Target, the human adapter protein SH3BGRL: VIRVYIASSSGSTAIKKKQQDVLGFLEANKIGFEEKDIAANEENRKWMRENVPENSRPATGYPLPPQIFNESQYRGDYDAFFEARENNAVYAFLGLTAPPGSKEAEVQAKQQA

Starting antibody Fv (heavy chain H: and light chain L:, each numbered sequentially): VH: EVQLVESGAEVKKPGSSVKVSCKASGGPFSNYAISWVRQAPGQGPEWMGSIMPILGLTKYAPKFQGRVTITADDFAGTVYMELSSLRSEDTAMYYCAKDSSHYWEFDYWGKGTTVTVSS VL: QSVLTQPPSVSAAPGQKVTISCSGSSSNIGDEYVSWYQQLPGTAPKLLIYDNNRRPSGIPDRFSGSKSGTSATLGITGLQTGDEANYYCGTWDRSLSAYEVFGGGTKLTVL

Computed backbone of the complex, before any changes:
Amino acid sequence: VIRVYIASSSGSTAIKKKQQDVLGFLEANKIGFEEKDIAANEENRKWMRENVPENSRPATGYPLPPQIFNESQYRGDYDAFFEARENNAVYAFLGLTAPPGSKEAEVQAKQQA
Amino acid sequence: EVQLVESGAEVKKPGSSVKVSCKASGGPFSNYAISWVRQAPGQGPEWMGSIMPILGLTKYAPKFQGRVTITADDFAGTVYMELSSLRSEDTAMYYCAKDSSHYWEFDYWGKGTTVTVSS
Amino acid sequence: QSVLTQPPSVSAAPGQKVTISCSGSSSNIGDEYVSWYQQLPGTAPKLLIYDNNRRPSGIPDRFSGSKSGTSATLGITGLQTGDEANYYCGTWDRSLSAYEVFGGGTKLTVL
């Protein structure tokens, strides 16, 4: 299952929009996911700290939501998600198989031919 | 480079309140988790609480719950700590410290500021 | 009384090795990461060890950390007179409301 770590109490409009973009995409494509709120739940905040790789953390400060996992496997942050969407590679980014007949499935089929 | 600068030393009477500021520079302030840690003479450090402005979170040590208030001014890049109902036991050096990206490890500290409570 | 217990003092000669212990419980050291701080006279604490055994940039490898069960240990080899300081352990405690706790400190004297 896809897990998206978010901060529901964030005062940042940019973070709220990034979280909404990720969650909205998953909902629109009927991809099953769980929200993990790091503002409301100390265990979620601890788990995210332990599982975001050091090379994916900012040079200073706290790693910012949203953060995307497939089960326990780190997939990336908003910038990685955005890049995958621009390249029709979101299902691959999430570690999922693209639906038959989707634009991403067509791109994958052409590359294997 | 991260820098933390506390406001100047304070002398206060018992029963009053003190508000100490901590100006942060050297990175995006909203990303910081800033803690207040005090140290009485001859004693070890004592964590009072923290604020994570970008997450909208404030957390206090049980000992100080109800007496301490930590706030932030994102525009000014400044964190404030207010301690009320002061007692002589509150005489200490007060530090602001930046929590690391690893959480709960303080990689940058201010020089500290003294609060003296005497009648 | 500190939640984390450290010996009040340790001493050794230059060039020698010391260890400083930090005893806690399953609600802190047993389940959380330990940090160590050095405080030279008249200065703020300085992060020496984080995540149990990792060193920030600029900290020499003669400083080391470890933990076992509910206890953590700071090791210092090749002692120098400049190492004379107070040393504190710190960790997260989950027994009441989750919060940061420090040890009472250990004064290292280099004779």
């Amino acid at each position: 299952v896809i897990r998206v770590y978010i901060a529901s109490s964030s005062g940042s409009t940019a973070i709220k929009k990034k979280q909404q973009d990720v969650l909205g995409f998953l909902e629109a494509n009927k991809i099953g996911f769980e929200e993990k709120d790091i503002a409301a739940n100390e265990e979620n905040r601890k788990w995210m700290r332990e599982n975001v790789p050091e090379n994916s953390r900012p040079a200073t400060g706290y790693p910012l939501p949203p953060q995307i996992f497939n089960e326990s496997q780190y997939r990336g942050d908003y910038d990685a998600f955005f890049e995958a969407r621009e390249n029709n590679a979101v299902y691959a980014f999430l570690g999922l198989t693209a639906p038959p007949g989707s634009k991403e499935a067509e791109v994958q089929a052409k590359q294997q031919a | 480079e991260v820098q933390l600068v506390e406001s100047g030393a304070e002398v206060k009477k018992p029963g009053s309140s003190v508000k100490v500021s901590c100006k942060a520079s050297g990175g995006p302030f909203s990303n910081y988790a800033i803690s207040w840690v005090r140290q009485a003479p001859g004693q070890g450090p004592e964590w009072m609480g923290s604020i994570m402005p970008i997450l909208g979170l404030t957390k206090y040590a049980p000992k100080f719950q109800g007496r301490v208030t930590i706030t932030a001014d994102d525009f000014a890049g400044t964190v404030y700590m207010e301690l009320s109902s002061l007692r002589s036991e509150d005489t200490a050096m007060y530090y602001c410290a930046k929590d690391s990206s690893h959480y709960w490890e303080f990689d940058y500290w201010g020089k500290g500021t003294t609060v003296t409570v005497s009648s | 009384q500190s939640v984390l217990t450290q010996p009040p003092s340790v001493s050794a000669a230059p060039g020698q090795k010391v260890t400083i212990s930090c005893s806690g419980s399953s609600s802190n050291i047993g389940d959380e990461y330990v940090s160590w701080y050095q405080q030279l006279p008249g200065t703020a604490p300085k992060l020496l060890i984080y995540d149990n055994n990792r060193r920030p940039s600029g900290i020499p490898d003669r400083f080391s950390g470890s933990k076992s069960g509910t206890s953590a240990t700071l090791g210092i080899t090749g002692l120098q007179t400049g190492d004379e300081a107070n040393y504190y352990c710190g960790t997260w405690d989950r027994s009441l409301s989750a919060y940061e706790v420090f040890g009472g400190g250990t004064k290292l004297t280099v004779l």

All structures and binding outcomes described here are computed rather than measured.

## H:Asn31Leu and H:Lys98Gln

What do H:Asn31Leu in CDR-H1 and H:Lys98Gln in CDR-H3 do to the starting antibody, whose position on the target is too uncertain to assign contacts?

Prediction: The pair is expected to hurt. The mutant cannot be placed reliably either, so contacts offer no explanation. The start remains the parent sequence, which changes only when a mutant improves on it.

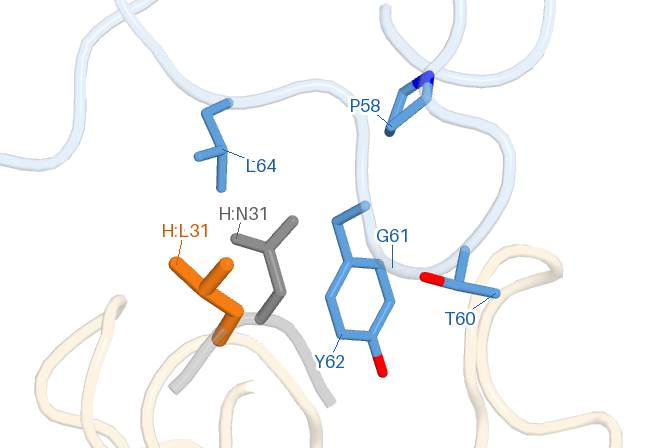
H:Asn31Leu, with the old side chain in gray, the new in orange, and target Pro58, Thr60, Gly61, Tyr62 and Leu64 in blue. Throughout, dashed lines are the polar contacts of just the one model drawn; the text goes by what most predictions agree on, which may be fewer bonds.

## H:Leu57Glu and H:Lys98Gln

What if H:Lys98Gln comes instead with H:Leu57Glu in CDR-H2, where the old contacts are also unknown?

Prediction: Predicted binding is weaker. The binding mode stays unresolved, and neither mutation can be blamed individually.

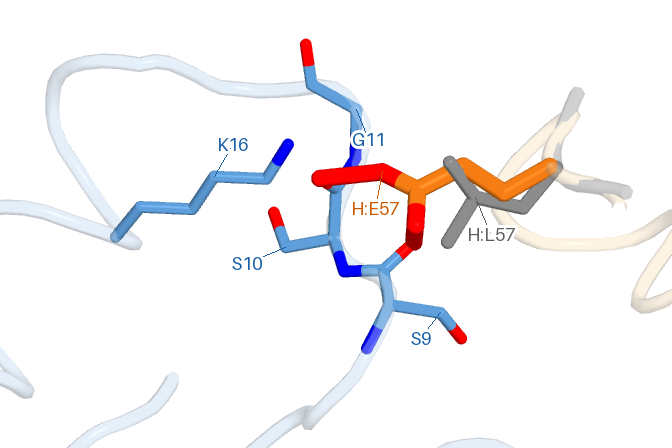
H:Leu57Glu with target Ser9, Ser10, Gly11 and Lys16, the old binder superimposed on the new pose.

## H:Leu57Ile and H:His102Gly

How does H:Leu57Ile fare with H:His102Gly in CDR-H3, given that neither old residue has a defined partner?

Prediction: This mutant is a better predicted binder and becomes the parent sequence. An interface now takes shape, with H:Ile57 against target Ala39 and the H:Gly102 backbone hydrogen-bonded to target Arg45. Glycine may let the loop approach that target helix, though the two mutations' contributions cannot be separated.

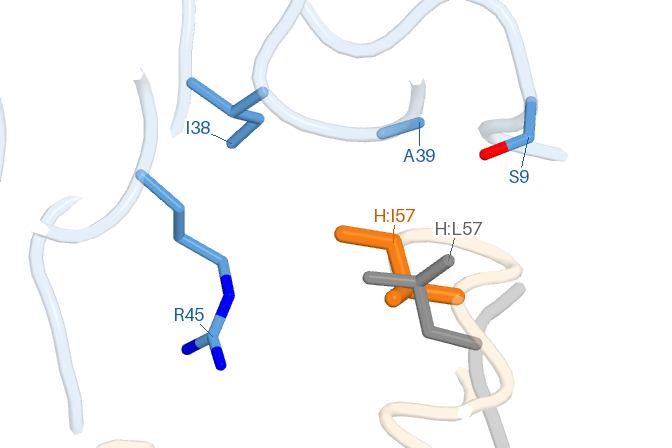
H:Leu57Ile with target Ser9, Ile38, Ala39 and Arg45.

## L:Glu32Arg and L:Tyr33Glu

In CDR-L1, L:Glu32 forms a salt bridge with target Lys46, while L:Tyr33 grazes target Arg49 and Glu50. What follows from L:Glu32Arg plus L:Tyr33Glu?

Prediction: Predicted binding is about the same, and the parent sequence stays. Both new residues meet like charges, L:Arg32 against target Lys46 and L:Glu33 near target Glu50. Elsewhere, H:Asn31 loses contacts while H:Ala33 and H:Ile54 gain some. The contacts do not clearly explain why the apparent repulsion is tolerated.

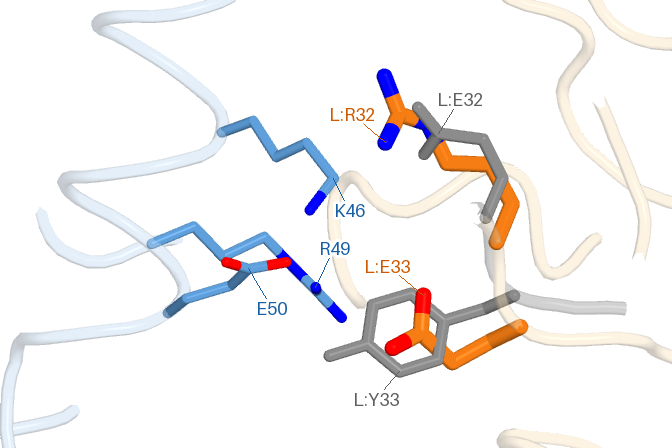
L:Glu32Arg and L:Tyr33Glu with target Lys46, Arg49 and Glu50.

## H:Ile57Thr

H:Ile57 rests against target Ala39. What is the effect of H:Ile57Thr?

Prediction: It is expected to hurt badly, and the antibody no longer docks convincingly. Threonine keeps isoleucine's branching but is smaller and more polar, which probably suits the alanine's methyl group less well.

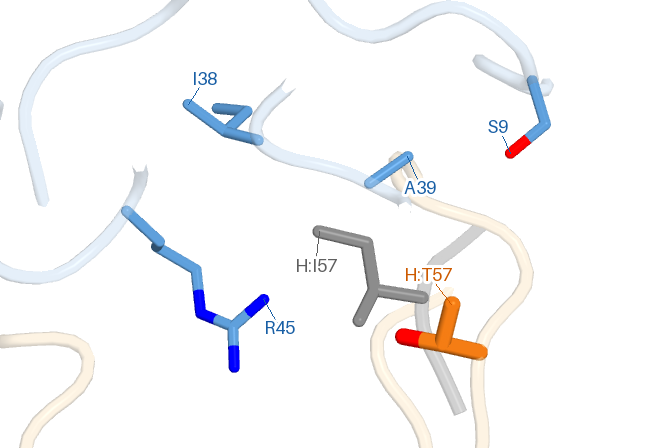
H:Ile57Thr with target Ser9, Ile38, Ala39 and Arg45.

## H:Asn31Ser

H:Asn31 lies against target Gly61, Tyr62 and Leu64, and hydrogen-bonds to that tyrosine's backbone through both its side chain and its main chain. What does H:Asn31Ser do?

Prediction: The mutant is a poorer predicted binder. Serine only brushes target Tyr62 and is probably too short to reproduce the amide's interactions. Some packing appears elsewhere, but H:Gly102 loses its bond to target Arg45 and L:Trp92 leaves target Glu42.

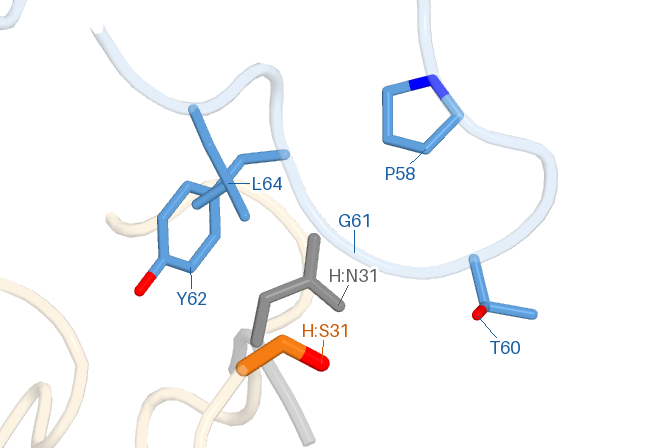
H:Asn31Ser with target Pro58, Thr60, Gly61, Tyr62 and Leu64.

## H:Tyr103Trp and L:Glu32Asp

H:Tyr103 in CDR-H3 leans on target Lys46 and Arg49, and L:Glu32 pairs with the same lysine. What happens with H:Tyr103Trp and L:Glu32Asp together?

Prediction: They are expected to help, and both join the parent sequence. The partners are unchanged. A broader ring may cover the long target side chains better, or a shorter acid may position the salt bridge better, but neither mutation is tested alone.

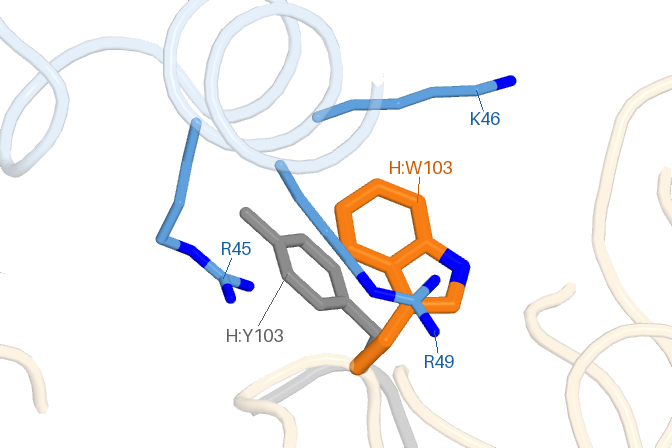
H:Tyr103Trp with target Arg45, Lys46 and Arg49.

## H:Lys59Asp

H:Lys59 in CDR-H2 has no consistent contact with the target. How does the charge reversal H:Lys59Asp fare?

Prediction: Predicted binding is much weaker, and the complex becomes uncertain. Direct contacts do not explain this, although altered loop shape or longer-range electrostatics might.

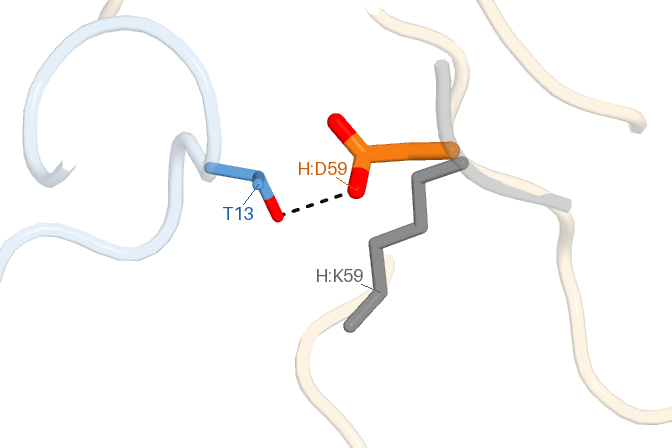
H:Lys59Asp with target Thr13, the old binder superimposed on the new pose.

## H:Ile57Ser

What comes of H:Ile57Ser, which replaces the isoleucine touching target Ala39?

Prediction: This is a far poorer predicted binder. Serine still touches the alanine and adds a hydrogen bond to its backbone. Meanwhile, H:Asn31 loses much of its hold on the target's Tyr62 loop, and H:Tyr32 picks up target Thr60 and Gly61. Together with the threonine result, this suggests that nonpolar bulk matters more here than an extra hydrogen bond.

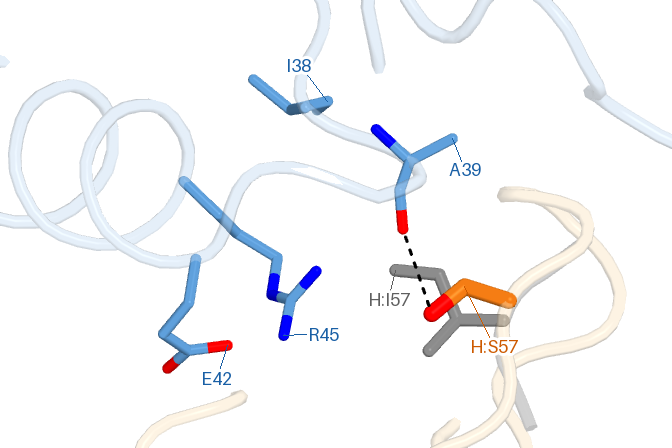
H:Ile57Ser with target Ile38, Ala39, Glu42 and Arg45.

## L:Asp32Ile

L:Asp32 makes a salt bridge with target Lys46. What does L:Asp32Ile change?

Prediction: It is expected to hurt greatly, leaving no dependable binding mode. Losing the salt bridge may not be the whole reason, since arginine is tolerated here alongside L:Tyr33Glu. A branched, nonpolar side chain may simply fit this charged setting poorly.

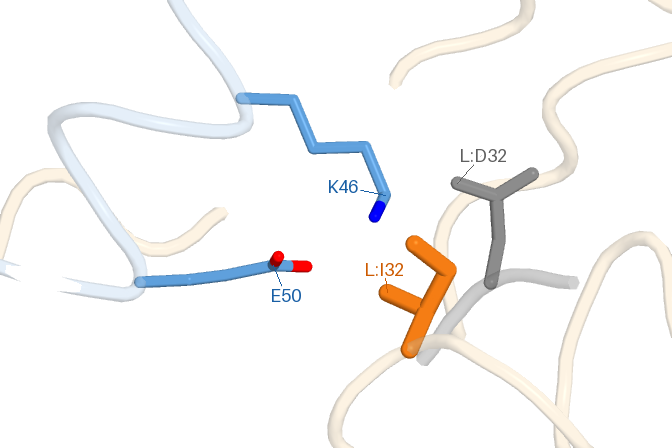
L:Asp32Ile with target Lys46 and Glu50.

## H:Trp104Tyr

H:Trp104 in CDR-H3 lies against target Arg45. How does H:Trp104Tyr compare?

Prediction: Predicted binding is much stronger, and the mutant becomes the parent sequence. Tyrosine hydrogen-bonds to target Arg45, while H:Leu55 gains contact with target Ala7 and H:Trp103 with target Glu42. The smaller ring and its hydroxyl probably give the arginine a polar partner and let nearby residues settle closer.

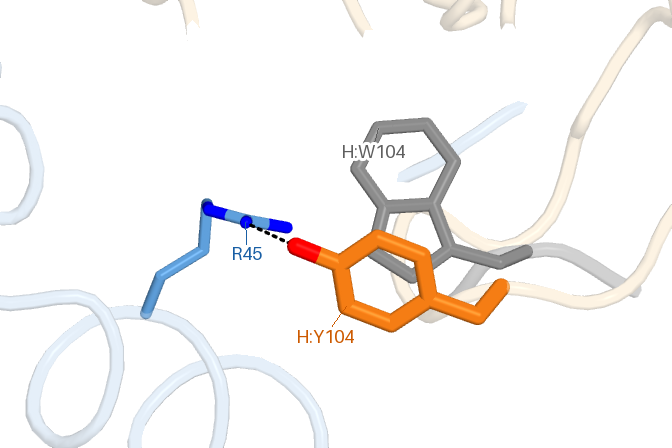
H:Trp104Tyr with target Arg45.

## H:Met52Thr and H:Leu55Gln

In CDR-H2, H:Met52 touches target Arg45 and Tyr62. H:Leu55 nestles among target Ala7, Tyr62 and Pro65, its backbone hydrogen-bonded to target Ser9 and Ser10. What do H:Met52Thr and H:Leu55Gln do?

Prediction: They yield a much poorer predicted binder with no reliable placement. The polar replacements likely disrupt hydrophobic packing around target Tyr62, though either mutation could be responsible.

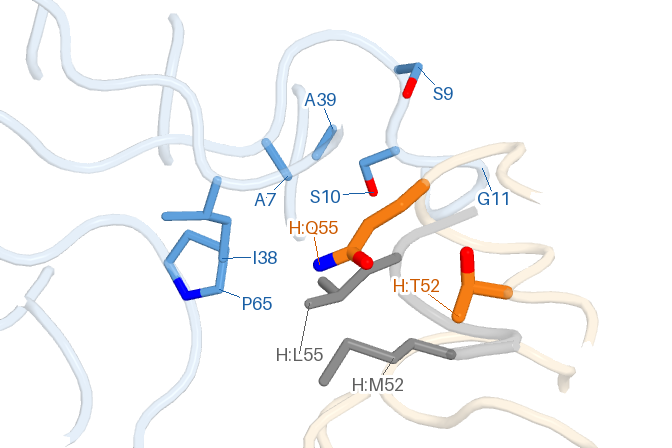
H:Met52Thr and H:Leu55Gln with target Ala7, Ser9, Ser10, Ile38, Ala39 and Pro65.

## L:Arg94Tyr

L:Arg94 in CDR-L3 forms a salt bridge with target Glu43 but also sits near positively charged target Lys46. What is the result of L:Arg94Tyr?

Prediction: Predicted binding is far weaker. Tyrosine hardly reaches target Glu43, and heavy-chain contacts rearrange: H:Tyr104 gains packing, H:Asn31 changes its hydrogen bonds, and H:Leu55 leaves target Ala7. The salt bridge seems to outweigh any repulsion from the lysine.

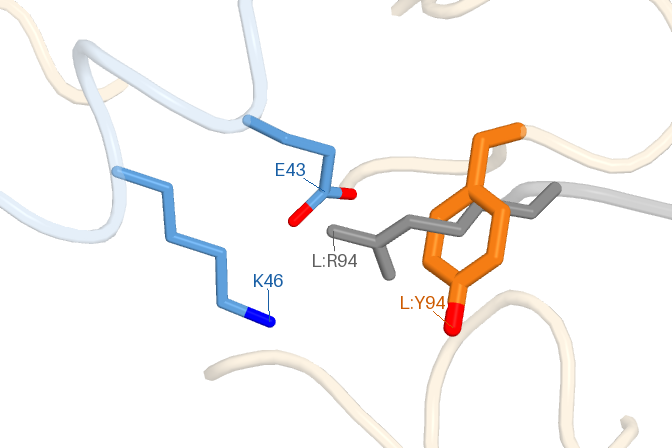
L:Arg94Tyr with target Glu43 and Lys46.

## H:Ala33Tyr

H:Ala33 in CDR-H1 makes only glancing contact with target Tyr62. What happens with the larger side chain of H:Ala33Tyr?

Prediction: The mutation is expected to hurt severely, and no trustworthy complex emerges. There may be too little room for another ring beside the target tyrosine.

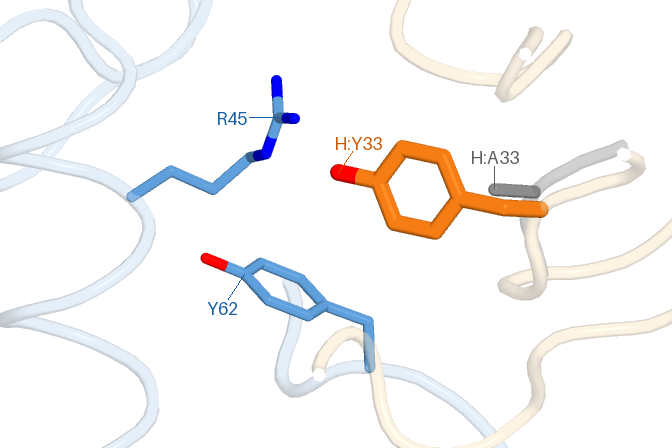
H:Ala33Tyr with target Arg45 and Tyr62.

## What does SH3BGRL want from a binder?

The best design, a far better predicted binder than the start, carries H:Leu57Ile, H:His102Gly, H:Tyr103Trp, H:Trp104Tyr and L:Glu32Asp: VH: EVQLVESGAEVKKPGSSVKVSCKASGGPFSNYAISWVRQAPGQGPEWMGSIMPILGITKYAPKFQGRVTITADDFAGTVYMELSSLRSEDTAMYYCAKDSSGWYEFDYWGKGTTVTVSS VL: QSVLTQPPSVSAAPGQKVTISCSGSSSNIGDDYVSWYQQLPGTAPKLLIYDNNRRPSGIPDRFSGSKSGTSATLGITGLQTGDEANYYCGTWDRSLSAYEVFGGGTKLTVL

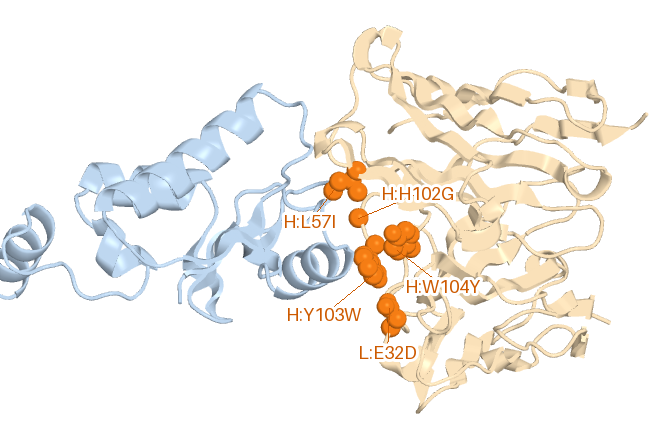
The final complex, with the target in pale blue, the binder in pale orange, and side chains that differ from the start as orange spheres.

Against the target's loops, the predictions favor nonpolar side chains in CDR-H2: H:Met52 and H:Leu55 around target Tyr62, and H:Ile57 on target Ile38 and Ala39. They also favor the H:Asn31 amide for hydrogen bonds to the target backbone, with a small residue at H:33.

Along the target's charged helix, the preferred CDR-H3 combines H:Gly102, a broad aromatic ring at H:103, and H:Tyr104 as a partner for target Arg45. Complementary charges complete the modelled interface: L:Asp32 with target Lys46, L:Arg94 with target Glu43, and the untested H:Glu105 and L:Asp51 with target Arg49.

The predictions argue against small polar residues at H:57, making H:52 and H:55 polar together, serine at H:31, a bulky ring at H:33, isoleucine at L:32, and giving up the L:Arg94 salt bridge. They also disfavor aspartate at H:59, even though the lysine there has no lasting contact with the target.